The target is an HxlR family transcriptional regulator from Streptomycetaceae: MTRSQAVNPNVCGVTAAIAVIDGKWKTSLLWLLEAGPHRPAELRRRLPGLSEKVLTQALREMESDGLVHREVHDVLPLKTVYSLTDFARRLSEALGPVSDLGHERLDRMAAEQAGQVELSAS

The starting nanobody, numbered sequentially along its chain: QVQLVESGGGLVQAGGSLRLSCTASGYTIKHFDMAWYRQAPGKERELVAAITSRGITNYADSVKGRFTISRDNTKNTVSLQMDSLKPEDTAVYYCNARMPPPGYPSSDNFWGQGTQVTVSS

All structures and binding outcomes here are computed, not measured.

## Step 1: CDR1 and CDR3

Thr28Phe, Pro101Gln and Pro102Ile together lower predicted affinity. In the baseline, the best design so far, Thr28 forms a backbone hydrogen bond with target Ala35, while the prolines rest against target Arg46, Ser28 and Trp31. The variant has no reliable pose. Losing the prolines may loosen CDR3, but no edit can be singled out.

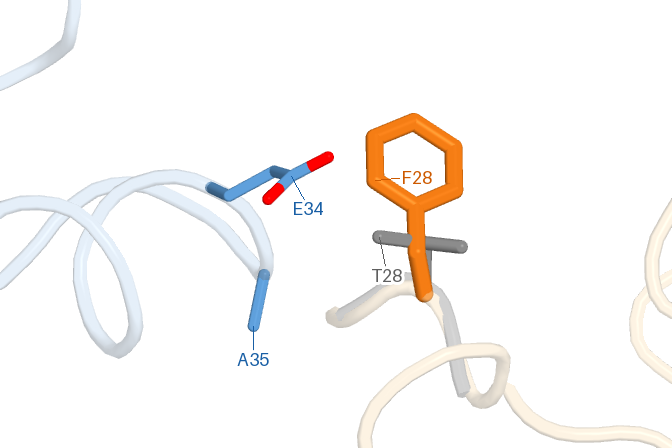
Thr28Phe overlaid on the baseline pose near target Glu34 and Ala35, with the old side chain gray, the new one orange and target residues blue. Dashes in these pictures mark polar contacts in a single prediction; the text follows the consensus of the predictions, so the two can differ.

## Step 2: Positions 27, 102 and 104

Once Tyr27Glu, Pro102Tyr and Tyr104Glu are made, the modelled interaction weakens. Tyr27 lies along the target's Ala35–His38 stretch and hydrogen bonds to Pro37, His38 and Arg46. Tyr104 covers target Trp25, Leu47 and Pro48. Glutamates probably replace these broad rings poorly, and tyrosine may crowd the spot Pro102 fills. No dependable pose emerges.

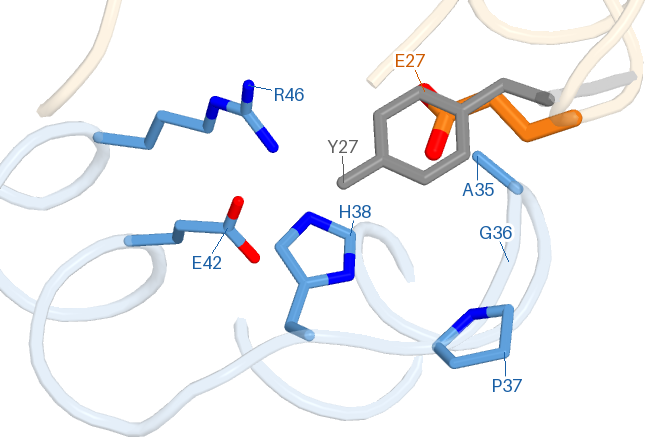
Tyr27Glu overlaid on the baseline pose near target Ala35–His38, Glu42 and Arg46.

## Step 3: Position 100

Pro100Thr likely makes a better binder and is carried forward. Both residues only graze target Trp31, so the benefit seems indirect, perhaps from letting CDR3 settle differently. Binder Met99 now reaches target Arg46, Pro101 meets Trp31, and Arg54 hydrogen bonds to His103, although binder His31 loses its hydrogen bond to Trp31.

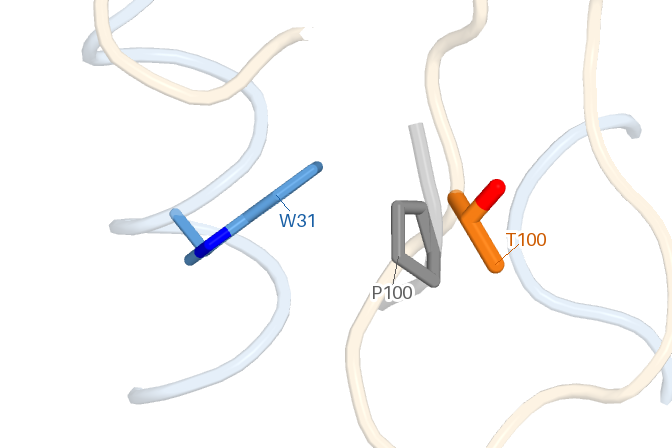
Pro100Thr beside target Trp31.

## Step 4: Position 110

Compared with the baseline, the Phe110Met binder shows a large loss of predicted affinity. Phe110 only brushes target Arg46, so contacts do not explain why the variant lacks a convincing pose. The ring may support the base of CDR3.

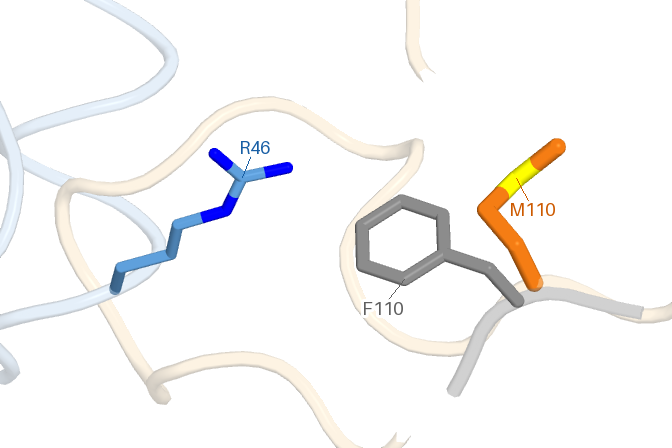
Phe110Met overlaid on the baseline pose near target Arg46.

## Step 5: Across the CDRs

Introducing His31Val, Arg54Gln and Asp108Arg sharply decreases computed affinity. In the baseline, His31 hydrogen bonds to target Glu34, Arg54 pairs with target Asp100, and Asp108 forms salt bridges with target Arg45 and Arg46. The edits remove polar partners and would put a positive charge beside those arginines, plausibly explaining why no pose holds.

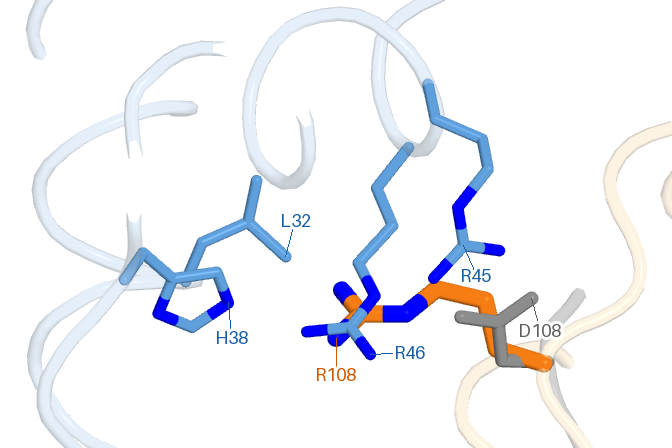
Asp108Arg overlaid on the baseline pose near target Arg45 and Arg46.

## Step 6: Positions 27, 30 and 101

For Tyr27Gln, Lys30Arg and Pro101Val, the prediction is a steep decline, with no trustworthy pose. Arginine could preserve Lys30's salt bridge to target Glu34. Glutamine, however, lacks Tyr27's flat surface, and valine may not fit like Pro101 among target Trp31, Arg46 and Leu47.

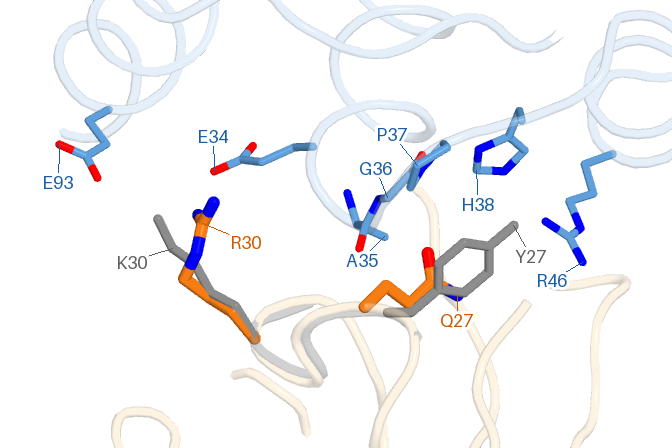
Tyr27Gln and Lys30Arg overlaid on the baseline pose near target Glu34–His38 and Arg46.

## Step 7: Positions 28, 31 and 99

With Thr28Lys, His31Asn and Met99Leu, the predicted interaction strengthens, and all three join the baseline. Asn31 keeps the hydrogen bond to target Glu34 and adds one to the backbone of target Trp31. Leu99 maintains methionine's contacts with target Trp31, Leu32 and Arg46. Lys28 retains the backbone bond to Ala35, though its charge sits near target Arg89. The new hydrogen bond may help, but the credit is shared.

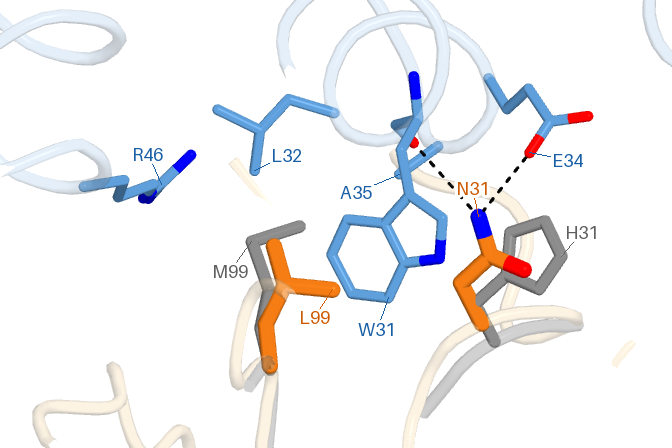
Met99Leu and His31Asn beside target Trp31, Leu32, Glu34, Ala35 and Arg46.

## Step 8: CDR1 and CDR2

Tyr27Asp, Lys28Glu and Arg54Tyr likely make a far poorer binder. Glutamate might suit nearby target Arg89, but aspartate cannot span the loop that Tyr27 covers, and tyrosine may not reproduce Arg54's hydrogen bond to target His103. The variant cannot be placed reliably.

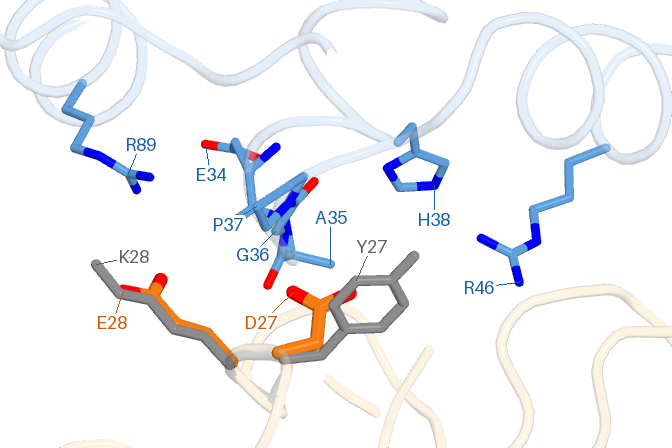
Tyr27Asp and Lys28Glu overlaid on the baseline pose near target Glu34–His38, Arg46 and Arg89.

## Step 9: Positions 28, 101 and 102

Against the baseline, the binder carrying Lys28Trp, Pro101Ile and Pro102Ile loses much of its predicted affinity. Both prolines lean on target Trp31, and Pro101 also touches Leu32, Arg46 and Leu47. No clear pose remains, which suggests that hydrophobic bulk cannot replace their shape, although the large tryptophan could also be responsible.

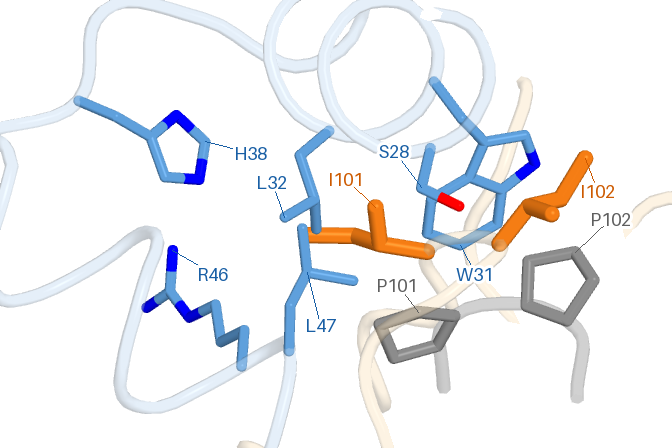
Pro101Ile and Pro102Ile overlaid on the baseline pose near target Trp31, Leu32, Arg46 and Leu47.

## Step 10: Leucine substitutions

Introducing Tyr27Leu, Lys30Leu and Thr100Leu greatly reduces expected affinity, leaving the pose uncertain. Leucine can supply neither Tyr27's hydrogen bonds to target Pro37 and Arg46 nor Lys30's salt bridge to Glu34. Thr100 has little direct contact to lose.

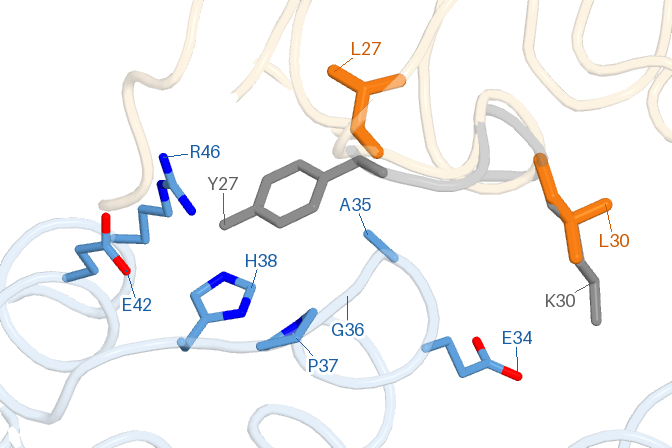
Tyr27Leu and Lys30Leu overlaid on the baseline pose near target Glu34–His38 and Arg46.

## Step 11: Late CDR3

The prediction for Pro105Thr, Ser106Asp and Asp108Glu is an improvement, and they become part of the baseline. The longer Glu108 keeps the salt bridges to target Arg45 and Arg46, while Thr105 and Asp106 make no lasting contact. Binder Tyr104 gains a hydrogen bond to the backbone of target Pro48 but leaves Trp25. Binder Tyr27 loses its bond to target Pro37, and Leu99 slips off Leu32. The loop may sit better overall, though the contacts do not settle why.

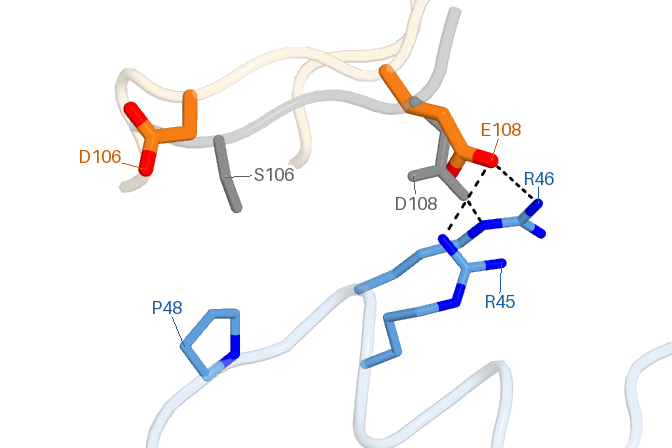
Asp108Glu and Ser106Asp near target Arg45, Arg46 and Pro48.

## Step 12: Positions 34, 55 and 107

After Met34Leu, Gly55Arg and Ser107Gly, the modelled interaction is about as strong as before, so the baseline stays. None of these positions steadily touches the target. Binder Leu99 regains target Leu32, while it and Pro101 lose Arg46.

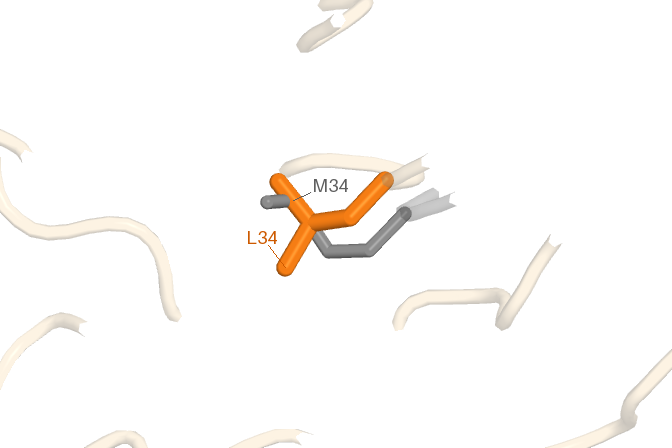
Met34Leu, with no target residue close enough to draw.

## Step 13: Positions 26, 108 and 110

Gly26Pro, Glu108Leu and Phe110Tyr likely give a much weaker binder, with no settled pose. Leucine forfeits the salt bridges to target Arg45 and Arg46. Gly26 and Phe110 hardly meet the target, but replacing them could disturb loop shape.

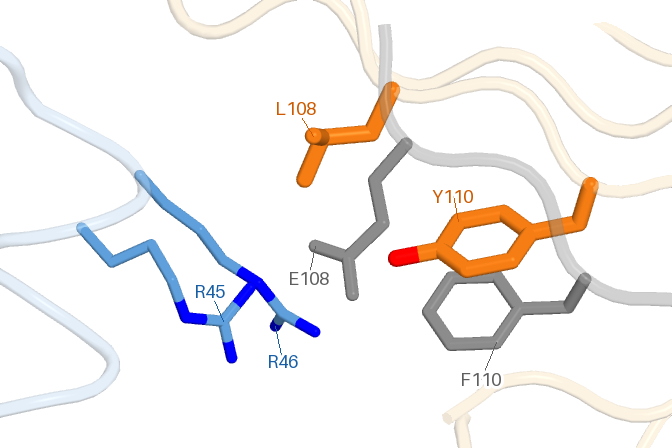
Glu108Leu and Phe110Tyr overlaid on the baseline pose near target Arg45 and Arg46.

## Step 14: Position 34

Relative to the baseline, Met34Leu alone brings essentially no change in predicted affinity and is not kept. Neither hydrophobic side chain makes steady contact with the target.

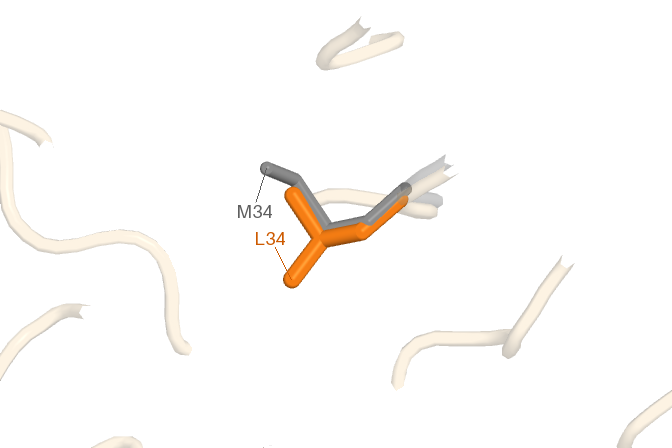
Met34Leu, with no target residue within drawing range.

## Step 15: Positions 34, 52 and 56

Introducing Met34Leu, Thr52Ser and Ile56Ser leaves computed affinity about the same, and the baseline stands. The smaller CDR2 side chains, like those they replace, make no lasting target contact, which probably explains the tolerance.

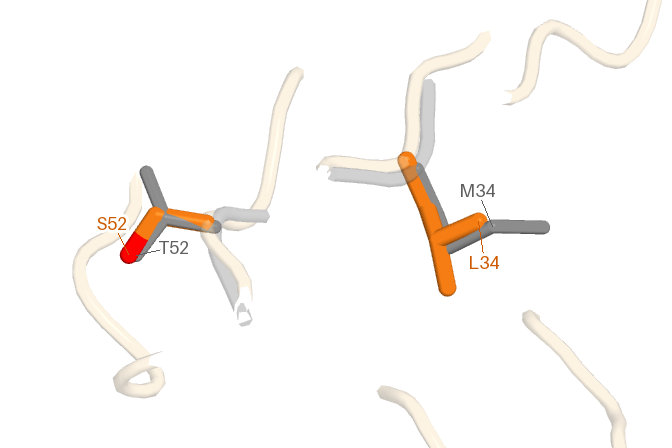
Met34Leu and Thr52Ser, with no target residue close enough to draw.

## Step 16: Positions 27, 31 and 110

For Tyr27Met, Asn31Tyr and Phe110Ile, the prediction is a large decline. Methionine gives up Tyr27's hydrogen bonds to target His38 and Arg46, and tyrosine may be too big for Asn31's place by target Trp31 and Glu34. No reliable pose is found, and losing Phe110 could suffice, as in step 4.

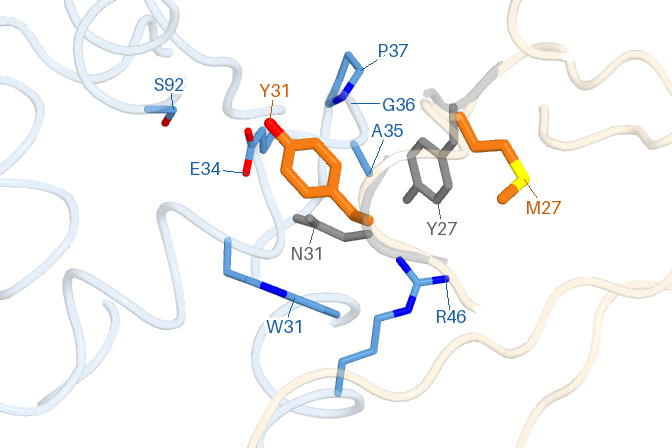
Tyr27Met and Asn31Tyr overlaid on the baseline pose near target Trp31, Glu34–Pro37 and Arg46.

## What the target wants

The best design comes from step 11 and carries Thr28Lys, His31Asn, Met99Leu, Pro100Thr, Pro105Thr, Ser106Asp and Asp108Glu. It is predicted to bind far better than the start, with moderate confidence in its interface.

Its sequence is: QVQLVESGGGLVQAGGSLRLSCTASGYKIKNFDMAWYRQAPGKERELVAAITSRGITNYADSVKGRFTISRDNTKNTVSLQMDSLKPEDTAVYYCNARLTPPGYTDSENFWGQGTQVTVSS

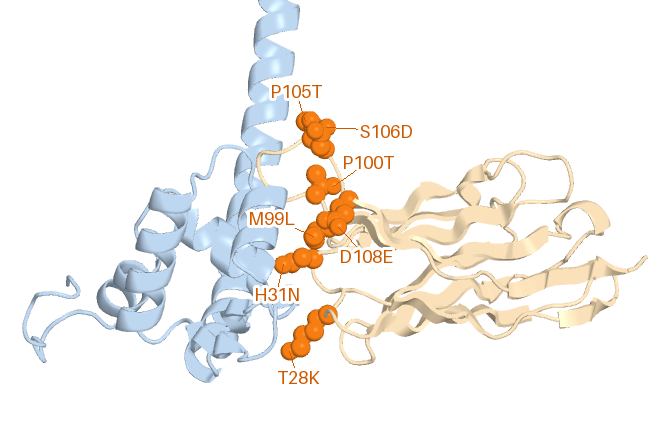
The final complex, with the target pale blue, the binder pale orange and side chains that differ from the start as orange spheres.

In CDR1, the predictions favor Tyr27 along the target's Ala35–His38 stretch, a backbone hydrogen bond from position 28 to Ala35, and Lys30 paired with target Glu34. Position 31 appears to suit a compact polar side chain, such as asparagine, that reaches target Trp31 and Glu34. In CDR2, Arg54 rests against target His103.

In CDR3, they favor Leu99, Pro101 and Pro102 against target Trp31, threonine over proline at 100, Tyr104 by target Leu47 and Pro48, and an acid at 108 facing target Arg45 and Arg46.

They argue against replacing Tyr27, either of those prolines or the acid at 108, although that evidence comes from combined edits. Phe110 is best kept despite its slight contact, while binder positions 34, 52, 55, 56 and 107 tolerate the edits tried without predicted gain.